# Mutating a minibinder against translation initiation factor 4E

The target is translation initiation factor 4E from Monocercomonoides exilis.

Target sequence: MTKLETPWSFWIDRRTPFSSRDAKVNESYVTSLKLLGTFSTIEEFWAYQSSLVTVDQFPKDVDFHCFRTPIKPCWEELPEGGSWNLRFRETSFRVGLWEDLLLAAIGEQFHESEVVGVCLSIRPKDDCLSVWFRHATPDVKHKLENSFRQVLNLDHTVALEYKSHHQLLHTVKAAQSKRGADSKAKSEAKKTSV

Starting minibinder, 82 residues: MERERYKRMMKRLDFDREEALELLRKAREENPDSDDIEDIFETAFRYLIERFKERGIKPNSYELLWLYKKVKLIFLVLEKQQ

A model of the two together, with the target as the first chain:
């Protein structure tokens, strides 16, 4: 068996559009995060990959994750972390881009120990690919933007979005407090800087 | 393109398609009655790793991930042509 640098786990998360008050999701979605399996060798990885339905057959509103074991793919587990994100509408690119990203991660091509995982988010209008890291220092953030572009063969004209987990968690907590304290005006004042 | 990255990796490893075919045929010869295609492929891939060691070549994990995929694709094409 040919060992990887660390074990990795596949996770899947199906996002239901219907909200539950028990869900801590800030977007009126219920999530059901499931661990699918863990692998530590190249042979085990390809066995999982060949037994899964290809990602172009996944339903909408699914998040698929590959994270270093045992890290759980959620913001609360990585409060000092962040991610670089590529959003794209042309779904014919999904299978190839996901494979490029996935193999680069488990094959250690980011050359950065702060990388904890990669994600594919499938939504009705577009897909999103992400690389997540544990501590979002300025140096790590900059290095990983460059590596993410290199891995996916993206030039500088392609827009990438950085997401700070600290800011996302802060925004969720602020929105929850506002919703609980103020129900007039509906509003959402969706013009807030959420 | 994936193909150019693959070609550069295979050149670094001093590997080509004909060697993959040779090792797949050798693995088949050593398992003549096996119906388990996966065991034959795994045997051939192990032989390939041993040959890299004999040459003093040490593929990294990324190179091995892509190599595994490409050798298996070669094998599957051969089996369909039977």
């Amino acid at each position: 068996m040919t060992k990887l640098e660390t074990p990795w786990s596949f996770w899947i998360d199906r996002r239901t559009p219907f909200s539950s008050r028990d869900a801590k999701v800030n977007e009126s979605y219920v999530t059901s995060l499931k661990l699918l399996g863990t692998f530590s060798t190249i042979e085990e990885f390809w066995a999982y990959q060949s037994s899964l339905v290809t990602v172009d057959q996944f339903p909408k509103d699914v998040d698929f994750h590959c994270f270093r074991t045992p890290i759980k793919p959620c913001w609360e587990e990585l409060p000092e972390g962040g991610s670089w994100n590529l959003r794209f509408r042309e779904t014919s690119f999904r299978v190839g881009l996901w494979e490029d990203l996935l193999l680069a991660a488990i094959g250690e091509q980011f050359h950065e120990s702060e990388v904890v995982g990669v994600c594919l988010s499938i939504r009705p209008k577009d897909d999103c690919l992400s690389v997540w890291f544990r501590h979002a220092t300025p140096d790590v953030k900059h290095k990983l933007e460059n590596s993410f572009r290199q891995v996916l063969n993206l030039d500088h004209t392609v827009a990438l979005e950085y997401k700070s987990h600290h800011q996302l968690l802060h925004t969720v907590k602020a929105a929850q407090s506002k919703r609980g304290a103020d129900s007039k005006a509906k509003s959402e004042a969706k013009k807030t800087s959420v | 393109m994936e193909r150019e990255r693959y070609k550069r990796m295979m050149k670094r490893l001093d590997f080509d398609r004909e060697e993959a075919l040779e090792l797949l045929r050798k693995a088949r010869e050593e398992n003549p009655d096996s119906d388990d295609i996966e065991d034959i492929f795994e045997t051939a891939f192990r032989y390939l790793i041993e040959r890299f060691k004999e040459r003093g070549i040490k593929p990294n994990s990324y190179e091995l991930l892509w190599l595994y995929k490409k050798v298996k694709l070669i094998f599957l094409v051969l089996e369909k042509q039977q």

Every structure and every effect on binding described here is a computational prediction, with nothing measured in the lab.

## 1. L to M at position 65

The first mutant changes L to M at position 65, in the binder's fourth helix, and is predicted to be strongly deleterious. In the starting design, L65 nestles among the target's I42, F45, L103 and I106, while its backbone makes a hydrogen bond to the target's W46. With methionine there, the binder can no longer be placed reliably on the target.

The swap is conservative on paper, but methionine is longer, unbranched and more flexible, so this hydrophobic pocket may depend on leucine's particular shape. The starting design remains the running best.

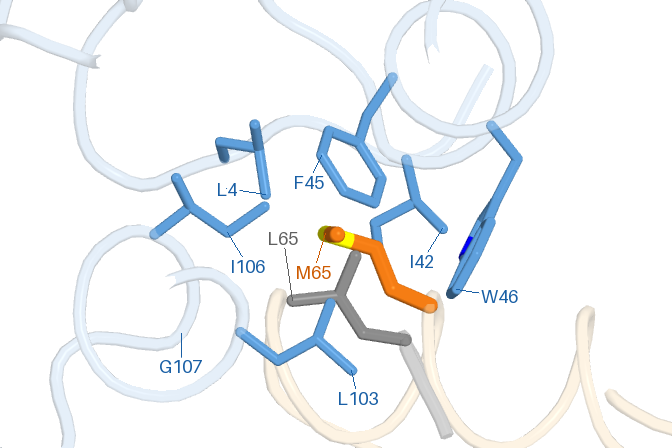
L to M at position 65, overlaid on the earlier pose, with the old side chain in gray, the new one in orange and target residues including I42, F45, L103 and I106 in blue. Throughout, dashed lines are the polar contacts of just the one model drawn; only those that persist from model to model count as bonds in the text.

## 2. K to L at position 69

Changing K to L at position 69, one turn further along the same helix, brings a large predicted loss. The binder's K69 does two jobs: it lies against the target's W46 and E99, and its charged tip forms a salt bridge with E99. Leucine offers hydrocarbon surface but has neither the reach nor the charge. The mutant has no trustworthy pose to inspect, so the lost salt bridge is only a likely explanation. Lysine stays.

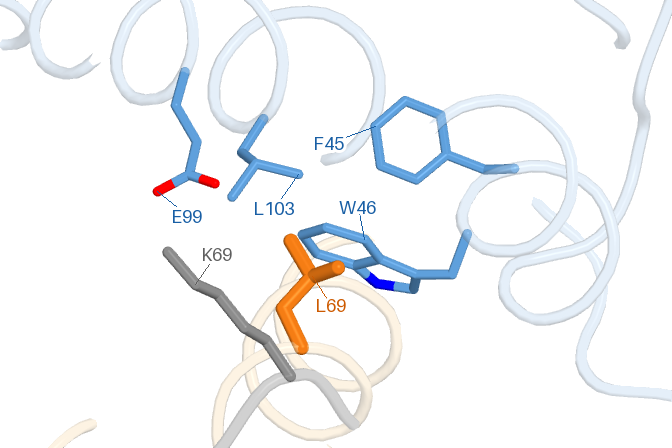
K to L at position 69, overlaid on the earlier pose beside the target's F45, W46, E99 and L103.

## 3. S to I at position 61 and L to W at position 65

This mutant pairs S to I at position 61 with L to W at position 65, and is predicted to bind far more weakly. The binder's S61, also in the fourth helix, only grazes the target's K3, L4, I42 and G107, and the mutant finds no convincing bound position. Tryptophan is probably too bulky for the pocket that leucine fills, although the larger side chain at position 61 could add to the trouble. Neither mutation is kept.

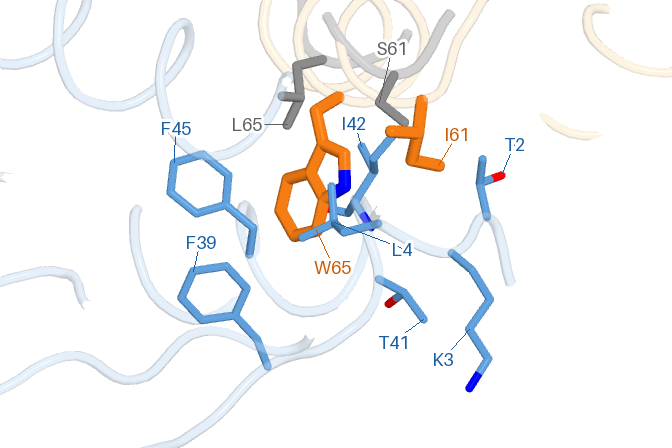
S to I at position 61 and L to W at position 65, overlaid on the earlier pose near target residues including K3, L4, I42 and F45.

## 4. R to M at position 5 and Y to K at position 68

Together, R to M at position 5 and Y to K at position 68 are predicted to be strongly deleterious. In the running best, Y68 on the fourth helix rests against the target's I42, E43 and W46, while R5 on the first helix just brushes the target's Q150 and V151. The mutant sits in a different pose, where neither new residue keeps a consistent contact.

Losing the broad aromatic ring seems the likelier cause, since it has the more substantial contacts, but the two effects cannot be separated. Both mutations are dropped.

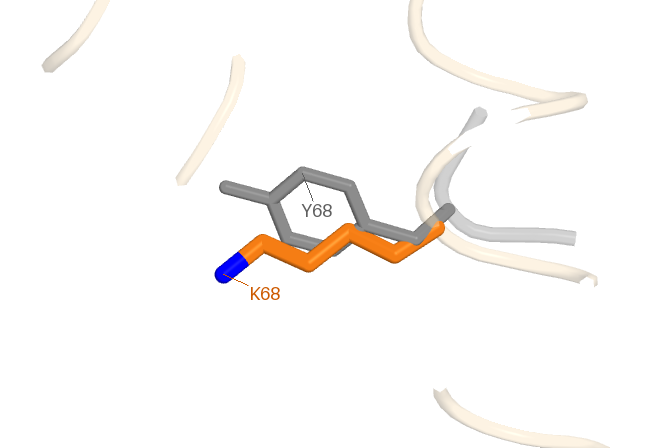
Y to K at position 68, with the old binder overlaid on the new pose and no target residue near enough to draw.

## 5. E to T at position 42 and L to F at position 65

Combining E to T at position 42 with L to F at position 65 gives a large predicted loss. The binder's E42, in the third helix, lies near the target's E43, so a neutral threonine could in principle ease repulsion between the two acids. Any such benefit is hidden, because the mutant has no dependable pose. A rigid phenyl ring may simply fit the leucine pocket badly. The running best is unchanged.

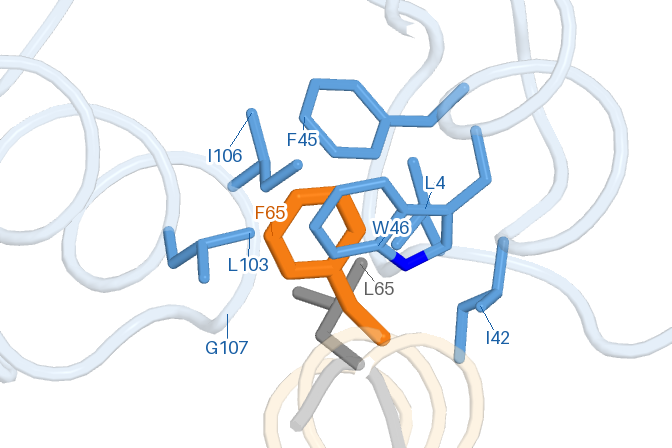
L to F at position 65, overlaid on the earlier pose among target residues including I42, F45, W46, L103 and I106.

## 6. L to F at position 64 and L to M at position 65

With L to F at position 64 and L to M at position 65, the design is predicted to bind much more weakly. The binder's L64 normally leans on the target's I42, right beside L65, but the mutant's placement is too uncertain to assign contacts. Methionine at position 65 causes a large predicted loss by itself, so all we learn about phenylalanine next door is that it fails to compensate. Both leucines stay.

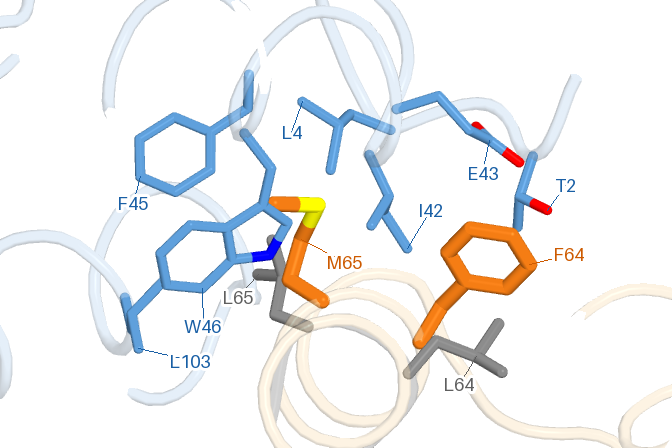
L to F at position 64 and L to M at position 65, overlaid on the earlier pose near target residues including I42, E43, F45 and W46.

## 7. K to M at position 72

Mutating K to M at position 72 is predicted to be beneficial. This site lies one turn beyond the binder's Y68 and K69 on the fourth helix. The lysine has no lasting contact with the target, whereas the methionine makes light contact with the target's W46.

A flexible, nonpolar side chain is a good partner for a tryptophan ring, and it plausibly extends the hydrophobic face of the helix without disturbing its center. This mutant becomes the running best.

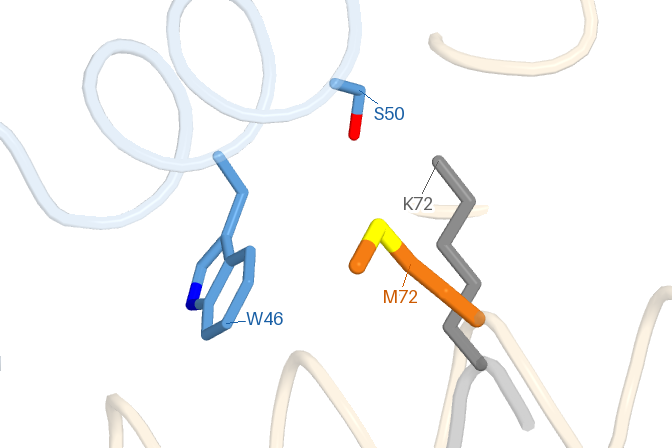
K to M at position 72, beside the target's W46 and S50.

## 8. D to T at position 16 and F to Y at position 75

Adding D to T at position 16 and F to Y at position 75 yields a predicted gain. Position 16 is in a binder loop and position 75 is in the fourth helix, and neither holds a steady contact with the target before or after. The contacts do not explain this result, and neither mutation can take the credit alone. Both join M72 in the new running best.

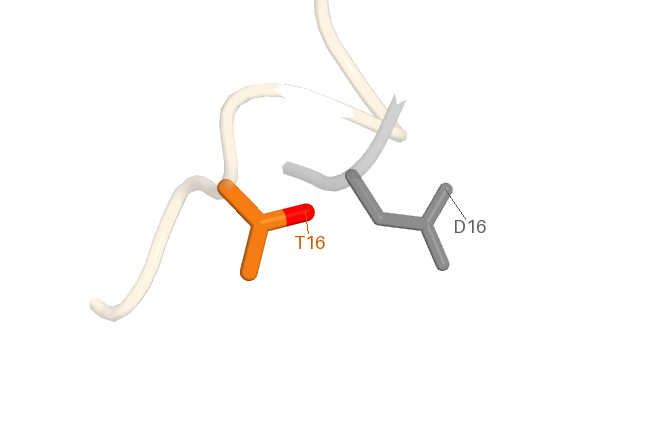
D to T at position 16, with no target residue near enough to draw.

## 9. E to F at position 38 and I to L at position 49

Two mutations in the third helix, E to F at position 38 and I to L at position 49, are jointly predicted to be deleterious. The binder's E38 touches the target's A47, and phenylalanine spreads that contact to the target's W46 and S50. Position 49 skims the target's T2 with either side chain.

Elsewhere, the binder's own F45, which lies between the mutated sites, loses its contact with the target's I42. That loss may outweigh the added aromatic surface. The pair is not carried forward.

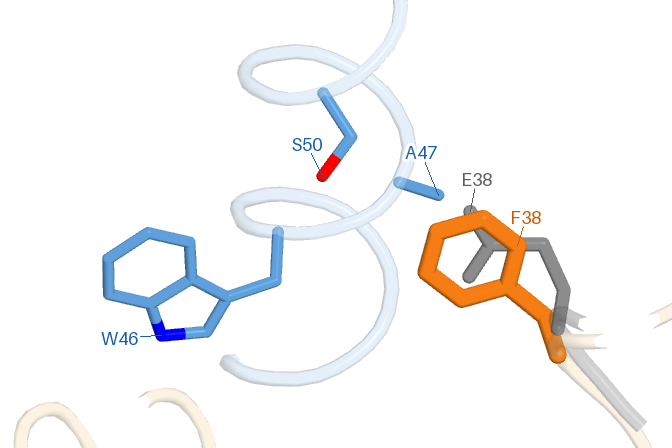
E to F at position 38 in the double mutant, with the target's W46, A47 and S50.

## 10. E to F at position 38

On its own, E to F at position 38 is predicted to be neutral. The ring again reaches the target's W46, A47 and S50, where glutamate meets only A47, so a wider footprint need not mean a better design. The comparison also points to leucine at position 49 as the source of the previous loss, at least alongside F38. The running best keeps E38.

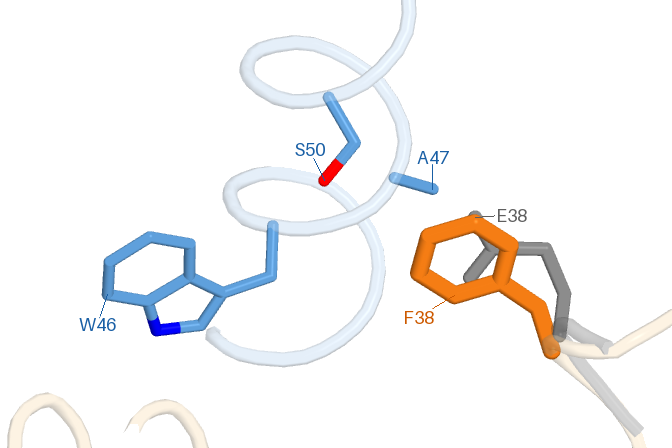
E to F at position 38 alone, with the target's W46, A47 and S50.

## 11. E to F at position 38 and K to A at position 53

Pairing E to F at position 38 with K to A at position 53 leaves predicted binding about the same. The phenylalanine repeats its contacts with the target's W46, A47 and S50. Position 53, further along the binder's third helix, has no stable contact as either lysine or alanine, which fits the lack of effect from trimming it. Neither mutation is adopted.

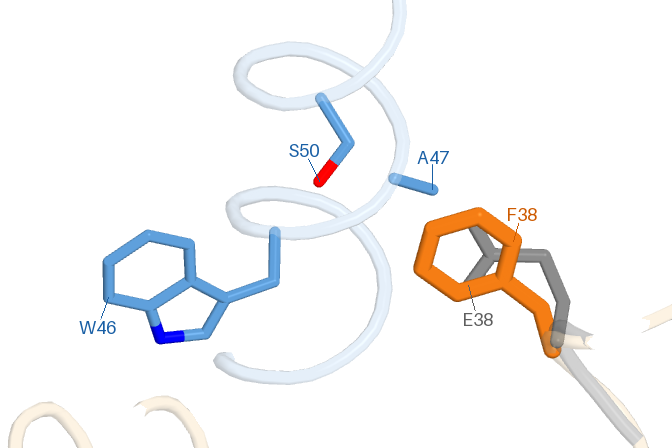
E to F at position 38, shown against the target's W46, A47 and S50.

## 12. L to V at position 65

The mutation of L to V at position 65 is predicted to be strongly deleterious. No reliable pose remains, and the shorter valine probably cannot reach as far among the target's I42, F45, L103 and I106. It also branches next to the backbone, which suits a helix less well. Smaller, larger and more flexible replacements have now all appeared in mutants with large predicted losses, suggesting that the pocket selects for shape as well as hydrophobicity. Leucine stays.

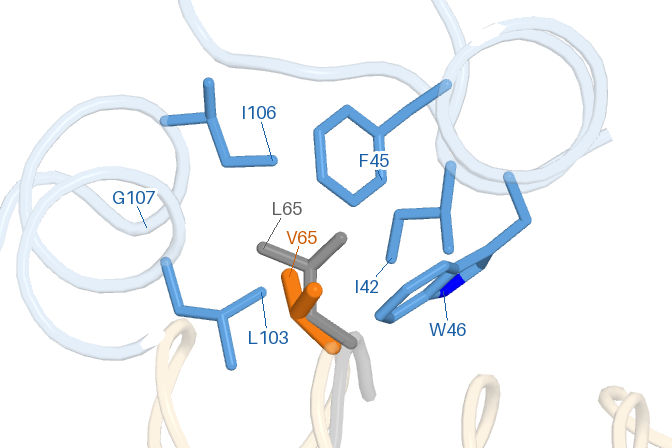
L to V at position 65, overlaid on the earlier pose among target residues including I42, F45, L103 and I106.

## 13. E to F at position 38 and L to G at position 64

A mutant carrying E to F at position 38 and L to G at position 64 is predicted to bind far more weakly. Glycine gives up leucine's contact with the target's I42, and F38 now only grazes the target's S50. The changes spread: the binder's F45 parts from the target's E43, and its Y62 from the target's G107. A new hydrogen bond from the binder's N60 to the backbone of the target's K3 does not make up the difference.

Since F38 alone is predicted to be neutral, glycine is the likely culprit, removing a hydrophobic contact and perhaps loosening the helix. The mutant is set aside.

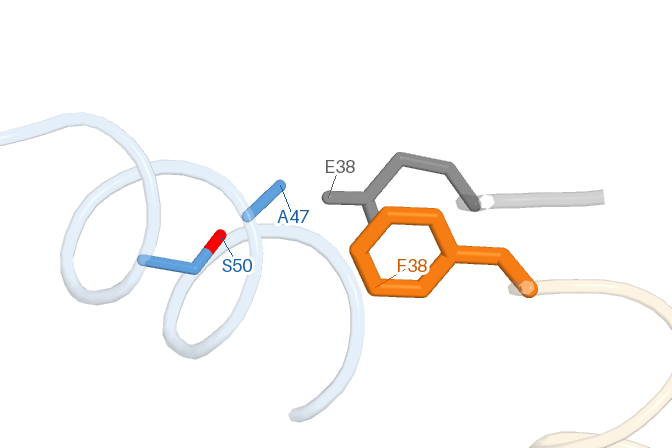
E to F at position 38, with the target's A47 and S50.

## 14. F to Y at position 45

Changing F to Y at position 45 of the binder produces a predicted loss. From the third helix, phenylalanine lies against the target's I42 and E43. Tyrosine keeps only the E43 contact, and the binder's E38 also comes away from the target's A47. The added hydroxyl needs room and a polar partner, which may nudge the ring off the nonpolar isoleucine. The running best retains phenylalanine.

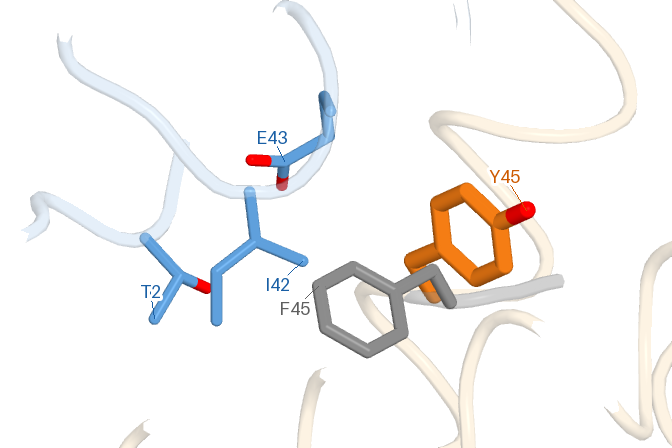
F to Y at binder position 45, near the target's T2, I42 and E43.

## 15. L to A at position 64 and L to F at position 65

When L to A at position 64 accompanies L to F at position 65, the predicted loss is large. Both leucines touch the target's I42 in the running best, whereas the mutant cannot be positioned with any confidence. Shrinking one side chain apparently does not make room for enlarging its neighbor, and alanine may cost some packing of its own. Neither mutation is kept.

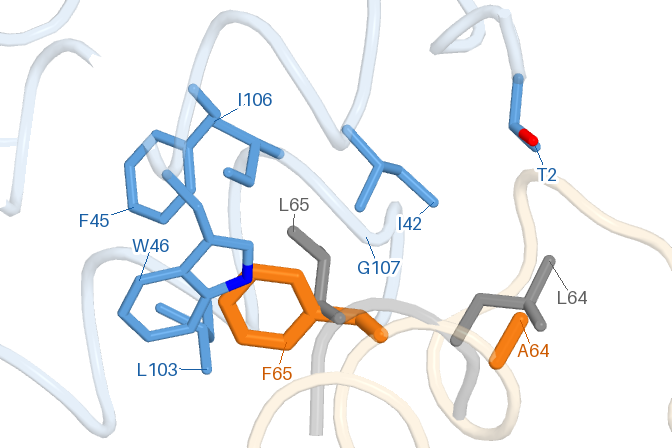
L to A at position 64 and L to F at position 65, overlaid on the earlier pose near target residues including I42, F45, W46 and L103.

## 16. L to Q at position 64

Mutating L to Q at position 64 is predicted to be deleterious. Glutamine preserves the contact with the target's I42, and it both touches and hydrogen bonds to the target's T2. However, the binder's F45 loses its hold on the target's I42 and E43. A polar amide may unsettle this nonpolar cluster, and a hydrogen bond that competes with water is probably poor compensation. The running best stands.

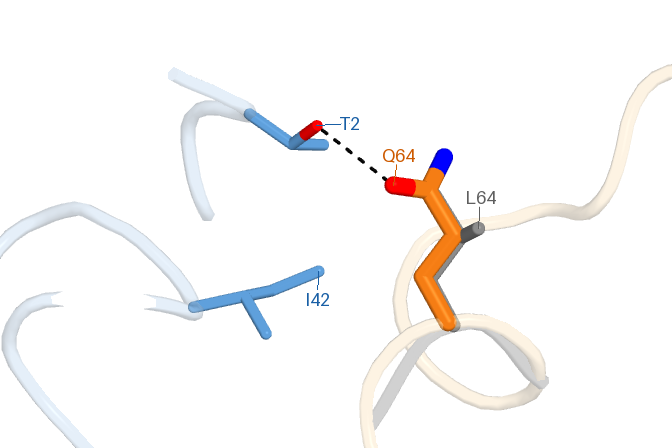
L to Q at position 64, beside the target's T2 and I42.

## The final design and what this target wants

The overall best is mutant 8, which carries D to T at position 16, K to M at position 72 and F to Y at position 75. It is predicted to bind much more tightly than the starting design, and its interface is modelled with confidence.

Final sequence: MERERYKRMMKRLDFTREEALELLRKAREENPDSDDIEDIFETAFRYLIERFKERGIKPNSYELLWLYKKVMLIYLVLEKQQ

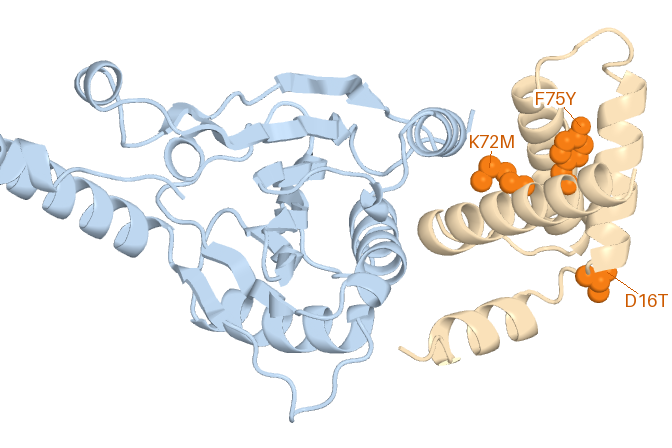
The whole final complex, with the target in pale blue, the binder in pale orange and the side chains that differ from the start as orange spheres.

The predictions favor a helix laid across the target's hydrophobic patch of I42, F45, W46, L103 and I106, with leucine at binder position 65 at its center. Around it, the binder's Y62 covers the target's L103, A104, G107 and Q109, its W66 meets the target's E99 and L103, and its Y68 meets the target's I42, E43 and W46, though none of these aromatics is tested alone. Lysine is favored at position 69, where it pairs with the target's E99, and methionine at position 72, which settles against the target's W46 in the final model.

The target's I42 appears best served by nonpolar partners, with leucine at binder position 64 and phenylalanine at binder position 45. At the binder's N terminus, M1 touches the target's N153 and R3 forms salt bridges with the target's E99 and D100, but their contribution is untested. The binder's T16 and Y75 are favored as a pair, for reasons their contacts do not reveal.

The predictions argue against reshaping L65, swapping the charged K69 for leucine, placing glycine or glutamine at position 64, or adding a hydroxyl to the binder's F45. They favor extra contact at the rim only when the packing around the target's I42 stays intact, and even then a new contact does not guarantee a gain.